Client: How does a nanobody grip a site where exposed backbone and charged side chains lie beside hydrophobic ones? My target is a YgiT-type zinc finger protein from Bacillota, possibly just one domain of it.

Target sequence: MFIPKCKKCGGKVIFAYTNIEIETNGVLKTVTNTPAKKCSNCGHIIVDDITMEKAKQYANDYPANTIDYEMCEAEEVAVIQTLLL

Starting nanobody: EVQLVESGGGLVQPGGSLRLSCAASGFTFSNYFMSWVRQAPGKGLEWIGRIYVDGRTDYNPSLKSLVTISRDNSKNTLYLQMNSLRAEDTATYYCARANYVVRTEDGLVDDDIDYWGQGTTVTVSS

Folding the sequences together gives this model.
């Protein structure tokens, strides 16, 4: 099993939740509790492309200026499970 | 269709100044972040700076003293003023549009560029 390494400094990369500030059309929003990887040495943050696109979607879809990523994802799962019944 | 057309490139002597323009069409210019990016021959892309919808600017720290980005929303035009030019500033300069600006907690800022111009070439030579 390969241990992931930071591309900036070579340090150990671990899972973390992060906040992402997203500005679009003059509106600044914060997406909290976003899954990410963080370098334990230099603090570099990596958010994969799928997670970033969901964060942008939640920022666009919700009227609040602070959006909880994990709560939005949980609501999507609950809706999908209801429709499959 | 979105179009971004850069102009104003050319040959300039070291220490000289140059202003580049980018004419935008096919979208509501005033709603978008705009960026300048350059590519020296044989090198990767180097981000110069961005201008926000409200006119705020952020610059590459290594270039901050040499460049000024401005916009004229009434003319759908983005500008790059460059001063005290050096040979290493020889590059193709691209105008770019972004719908989002994203900042992560490590302080990195990413333009989500979705359209690029074709570029204008600046050569700094004696």
């Amino acid at each position: 099993m390969f241990i992931p390494k930071c591309k900036k400094c070579g340090g150990k990369v671990i899972f973390a939740y992060t906040n992402i500030e997203i500005e679009t059309n003059g509106v600044l929003k914060t997406v909290t509790n976003t899954p990410a990887k963080k370098c334990s040495n230099c603090g570099h943050i990596i958010v994969d492309d799928i997670t970033m696109e969901k964060a942008k979607q939640y920022a666009n879809d919700y009227p609040a200026n602070t959006i909880d990523y994990e709560m939005c994802e949980a609501e999507e799962v609950a809706v999908i499970q209801t429709l499959l019944l | 269709e979105v179009q971004l057309v850069e102009s104003g490139g050319g040959l300039v002597q070291p220490g000289g100044s140059l202003r580049l323009s980018c004419a935008a069409s096919g979208f509501t210019f005033s709603n978008y972040f705009m960026s300048w990016v350059r590519q020296a021959p044989g090198k990767g892309l180097e981000w110069i700076g961005r201008i926000y919808v409200d006119g705020r600017t952020d610059y590459n720290p290594s270039l901050k003293s040499l460049v000024t980005i401005s916009r004229d929303n009434s003319k759908n035009t983005l500008y790059l003023q460059m001063n005290s030019l050096r040979a290493e500033d020889t590059a193709t300069y691209y105008c770019a549009r972004a719908n989002y600006v994203v900042r992560t907690e490590d302080g990195l800022v990413d333009d989500d560029i979705d359209y690029w111009g074709q570029g204008t070439t600046v050569t700094v030579s004696s």

Consultant: Polar groups that give up water need new partners, while hydrophobic ones need a close fit. All structures and binding outcomes here are computed predictions, not laboratory measurements. Numbering runs sequentially along each chain, without an antibody scheme.

Client: Take the binder mutation D to W at position 106, in CDR3. The aspartate lies against target H44 and I45, hydrogen bonding to H44 and the I45 backbone.

Consultant: That mutant ranks lower than the start. It has no reliable pose, probably because a bulky indole cannot replace the carboxylate's hydrogen bonds.

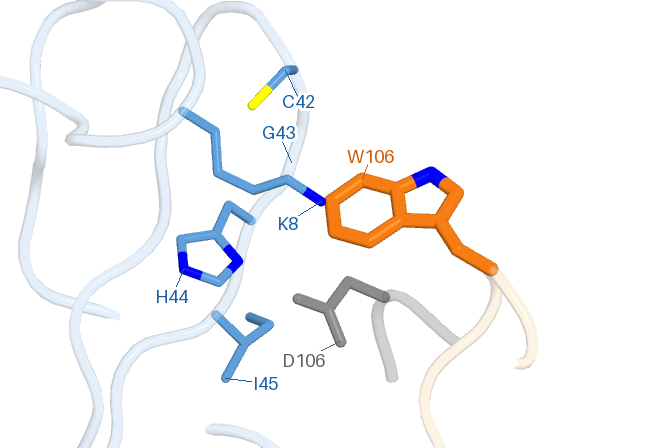
D to W at position 106, overlaid on the earlier pose, with the old side chain gray, the new one orange and target residues, including H44 and I45, blue. Each close-up shows one of several predicted models, with close polar atoms joined by dashes; some don't hold up in repeat predictions, and the text doesn't count them.

Client: And V to K at position 101? This CDR3 valine pairs its backbone with that of target E23.

Consultant: It is expected to hurt, and the binder's placement becomes uncertain. Valine's branched side chain may favor the extended shape that pairing needs.

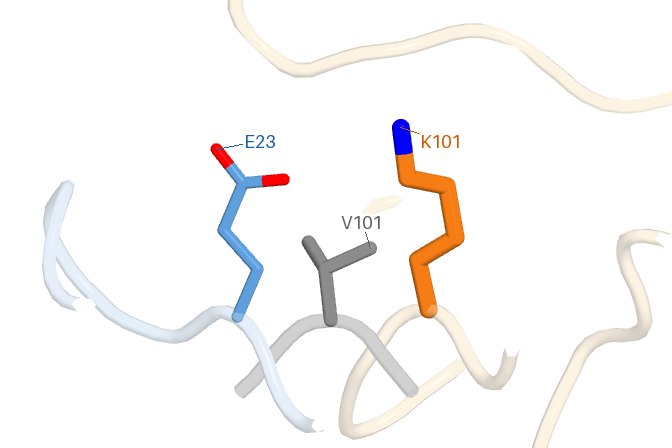
V to K at position 101, beside target E23.

Client: In CDR1, F33 rests on target E23 and T24. What about F to H at position 33?

Consultant: This ranks below the start. No dependable pose emerges, so contacts cannot explain why a more polar ring does worse.

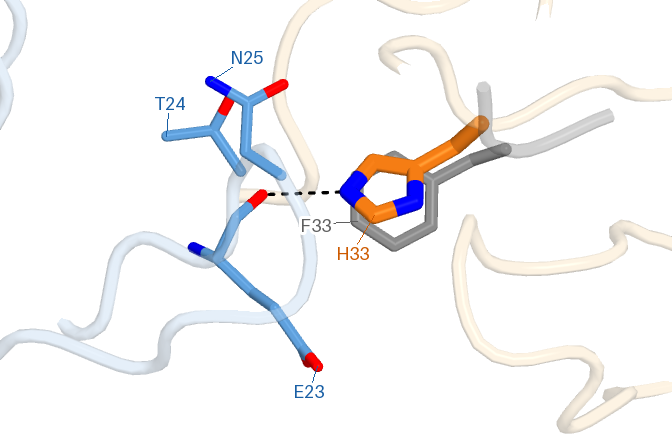
F to H at position 33, with target E23, T24 and N25.

Client: Y to N at position 100? The CDR3 tyrosine covers target I22, T24, K56 and N60, and hydrogen bonds to N60.

Consultant: The ranking is about level, so tyrosine stays. Asparagine keeps only I22 and T24, and binder N99 loses its backbone hydrogen bond to target T24. The lost contacts appear dispensable here.

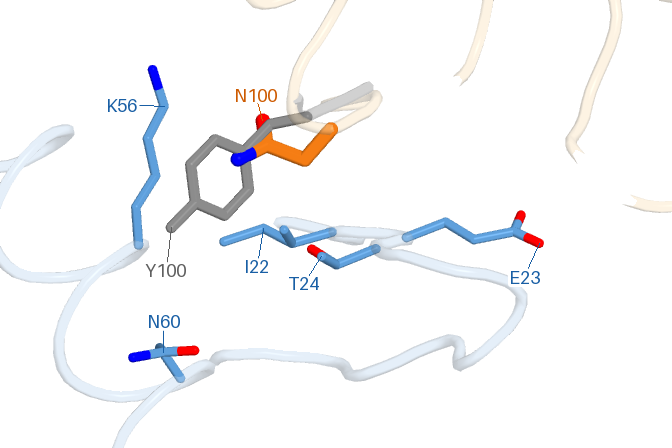
Y to N at position 100, with target I22, T24, K56 and N60.

Client: T104 in CDR3 sits against target I45. How does T to E at position 104 fare?

Consultant: It ranks far lower, with no trustworthy pose. Placing a charge against isoleucine is probably costly.

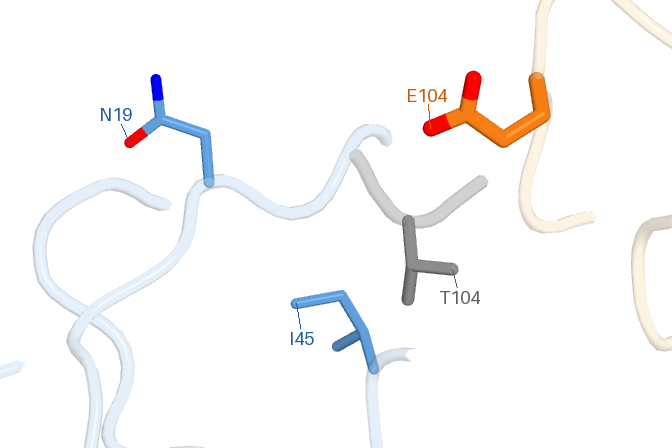
T to E at position 104, overlaid on the earlier pose near target N19 and I45.

Client: And T to V at position 104, at that same I45 contact?

Consultant: Valine is expected to hurt too, and the pose is unresolved. It nearly matches threonine in shape, so the two mutants suggest a need for both small size and a hydroxyl.

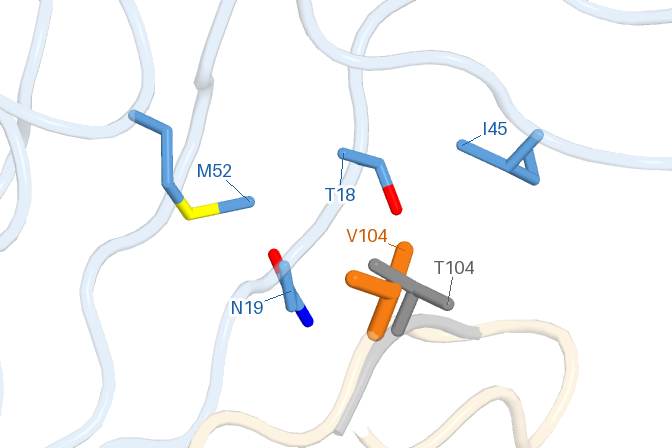
T to V at position 104, with target T18, N19, I45 and M52.

Client: What about F to A at position 33, removing the ring from target E23 and T24?

Consultant: This ranks higher and becomes the best design so far. Alanine only grazes E23, and binder R56 loses its salt bridge to that residue. However, binder N31 gains contact with target N25 and a backbone hydrogen bond with G26, while binder R103 settles against target E21. Removing the ring, which histidine does not do, may let the loops seat better.

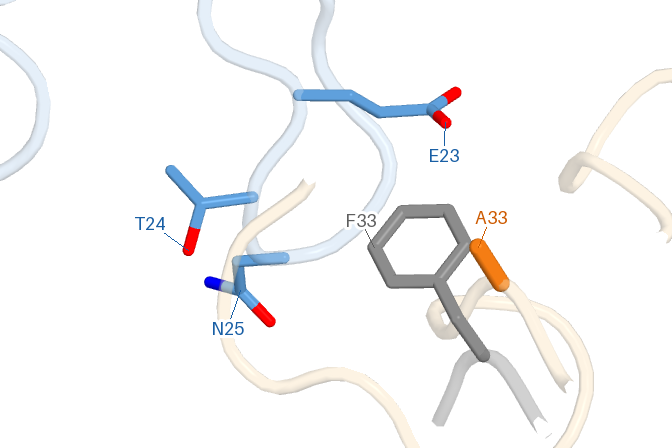
F to A at position 33, with target E23, T24 and N25.

Client: With A33 carried forward, consider V to S at position 101, where the backbone pairs with target E23.

Consultant: It is expected to hurt badly, and no clear pose remains. Like lysine, serine lacks valine's beta branching, which again suggests that the side chain supports the backbone's shape.

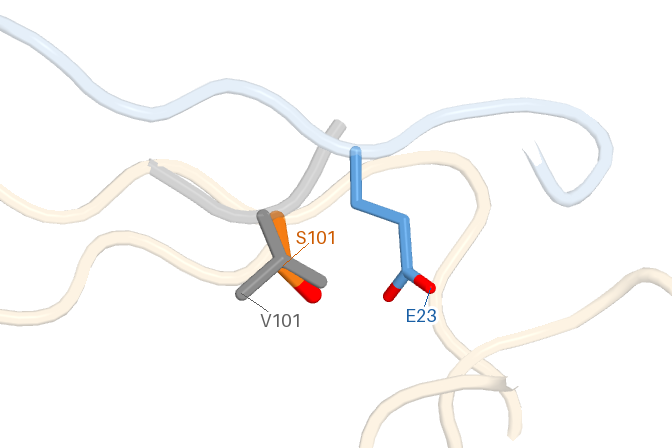
V to S at position 101, beside target E23.

Client: V to I at position 53? This CDR2 valine touches target E23 and G26.

Consultant: The mutant ranks far below the best design so far and cannot be placed reliably. Perhaps there is no room for another carbon.

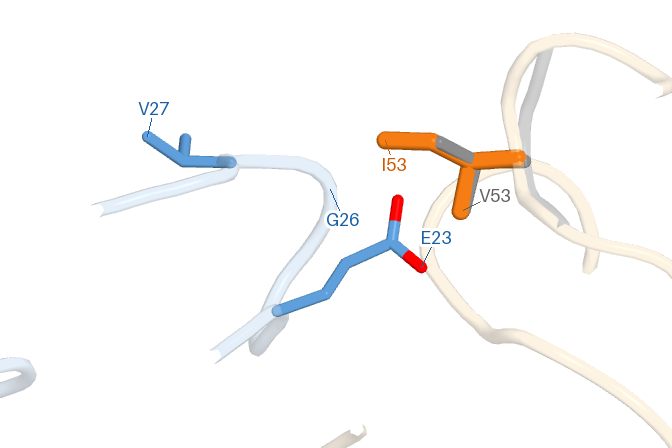
V to I at position 53, overlaid on the earlier pose near target E23, G26 and V27.

Client: N31 in CDR1 meets target N25 and pairs backbones with G26. What does N to D at position 31 do?

Consultant: It ranks much lower, leaving the pose in doubt. The shape hardly changes, so I suspect the negative charge is unwelcome at a site that already carries several glutamates.

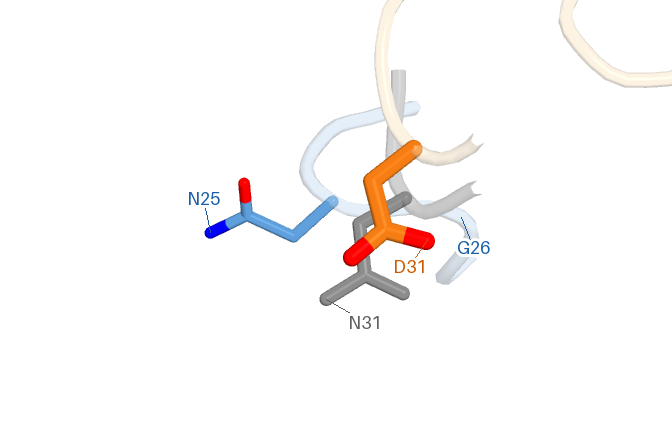
N to D at position 31, with target N25 and G26.

Client: V to I at position 102, where CDR3 leans on M52 in a target helix?

Consultant: The ranking is essentially unchanged, and valine stays. Isoleucine reaches target K56 as well as M52, so there seems to be room, but no reward for filling it.

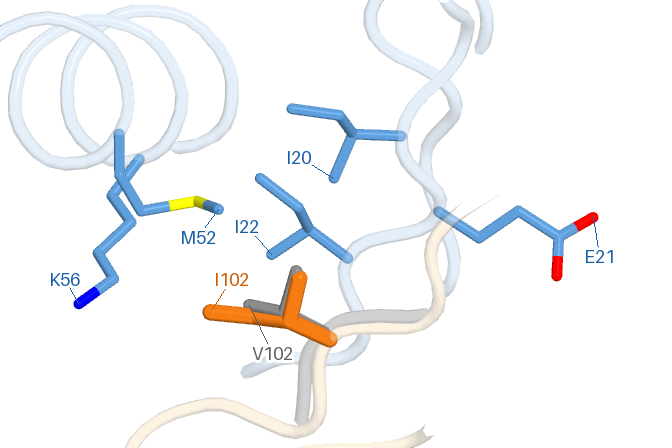
V to I at position 102, with target residues including M52 and K56.

Client: L108 in CDR3 only brushes target K8 and H44. What about L to P at position 108?

Consultant: Proline is expected to hurt greatly, and gives no convincing pose. It restricts the backbone and removes an amide hydrogen, which could distort the loop.

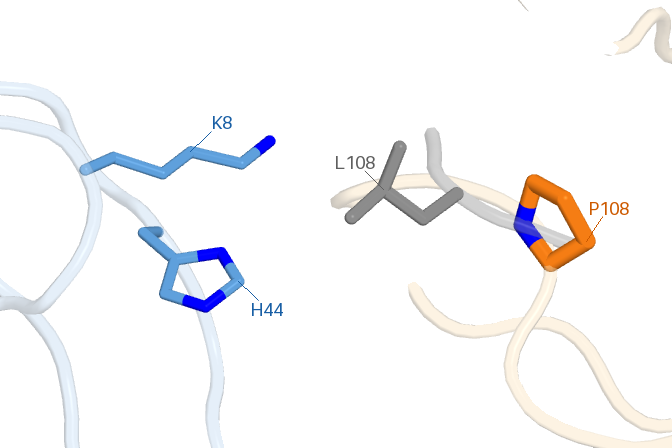
L to P at position 108, with target K8 and H44.

Client: Y to H at position 52? In the best design so far, this CDR2 tyrosine scarcely reaches target E23.

Consultant: That is expected to help, and H52 is carried forward with A33. Histidine lies against E23 and hydrogen bonds to it. Its shorter side chain probably puts a donor at a better distance.

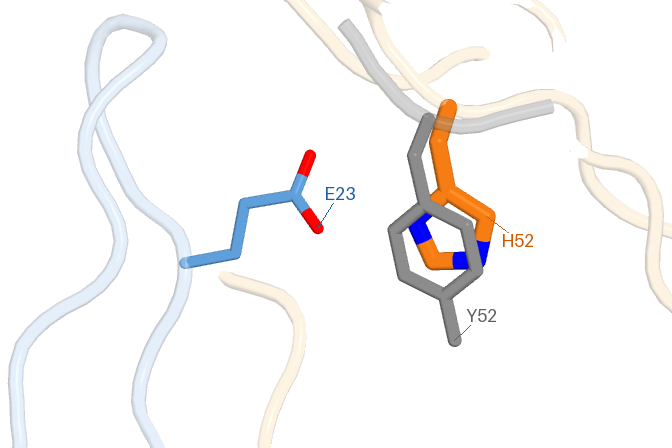
Y to H at position 52, beside target E23.

Client: Binder Y100 now rests on target I22, T24 and K56. How about Y to R at position 100?

Consultant: Arginine ranks far lower, without a credible pose. Since neutral asparagine is tolerated in the starting design, positive charge near K56 is a likelier cause than loss of the ring.

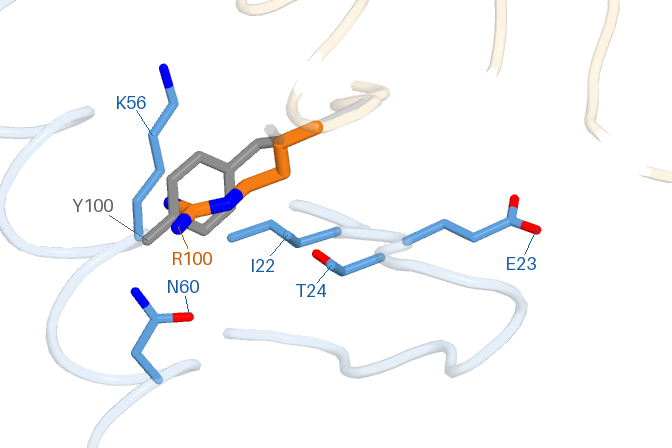
Y to R at position 100, with target I22, T24, K56 and N60.

Client: And L to R at position 108, replacing the leucine that skims target K8 and H44?

Consultant: It ranks higher, so R108 joins the best design so far. Arginine lies against H44 and hydrogen bonds to the backbone of target I45. It plausibly supplies reach and a donor without constraining the loop as proline would.

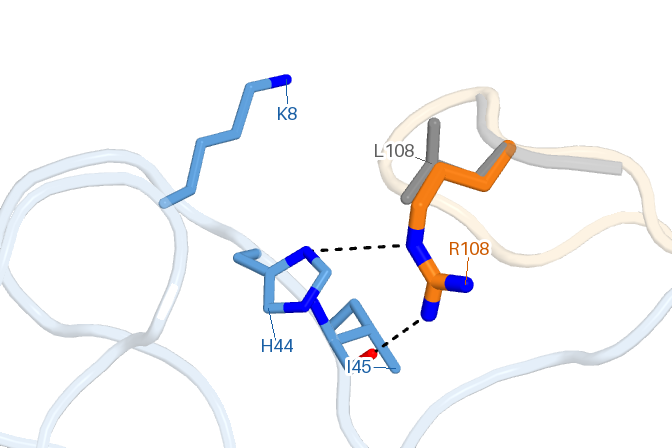
L to R at position 108, with target K8, H44 and I45.

Client: E to L at position 105? This CDR3 glutamate contacts target T18 and N19, hydrogen bonding to T18 and the N19 backbone.

Consultant: The mutation is expected to hurt severely. Leucine still touches both residues but makes neither hydrogen bond, which suggests that covering this polar patch is not enough.

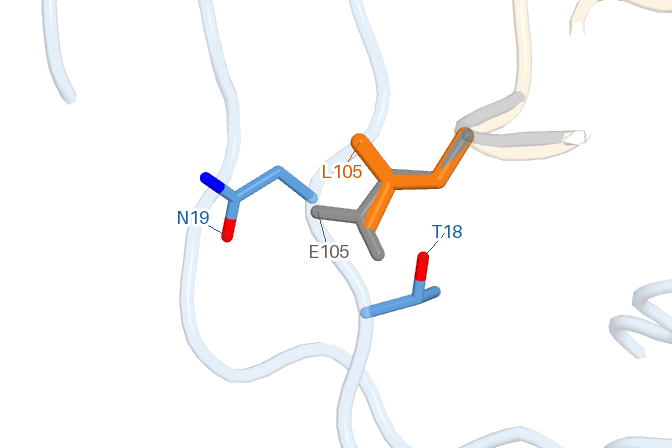
E to L at position 105, with target T18 and N19.

Client: Which design comes out best overall?

Consultant: The one combining F to A at position 33, Y to H at position 52 and L to R at position 108. It ranks far above the start, though its interface is predicted with only moderate confidence.

Its sequence is: EVQLVESGGGLVQPGGSLRLSCAASGFTFSNYAMSWVRQAPGKGLEWIGRIHVDGRTDYNPSLKSLVTISRDNSKNTLYLQMNSLRAEDTATYYCARANYVVRTEDGRVDDDIDYWGQGTTVTVSS

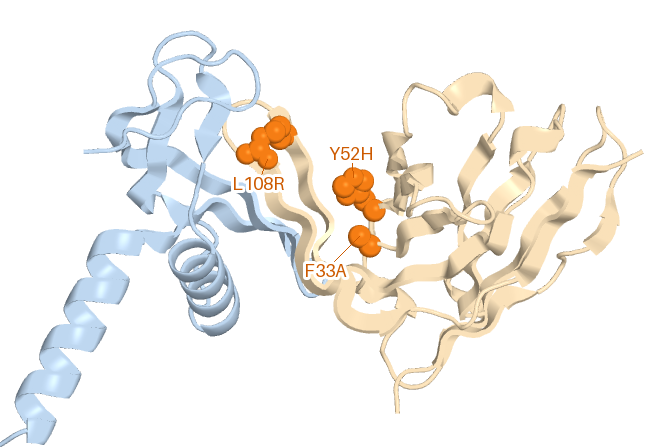
The whole final complex, with the target pale blue, the binder pale orange and side chains that differ from the start as orange spheres.

Client: So what does this target want from a binder?

Consultant: The predictions favor a CDR3 that pairs with the target's strand, binder V101 with target E23 and binder R103 with target E21, the latter adding a salt bridge. They also favor side chains that hydrogen bond: binder E105 to target T18 and N19, D106 to target H44 and I45, R108 to the I45 backbone, and H52 to E23.

Around these, they favor a small residue at binder position 33, neutral asparagine at 31, valine at 53 and threonine at 104. There is some latitude toward the target's helix, where binder position 100 accepts tyrosine or asparagine and 102 accepts valine or isoleucine.

They disfavor negative charge at binder positions 31 and 104, arginine at 100, rings at 33, extra bulk at 53, lysine or serine at 101, proline at 108, and hydrophobic replacements for the polar side chains at 104 to 106.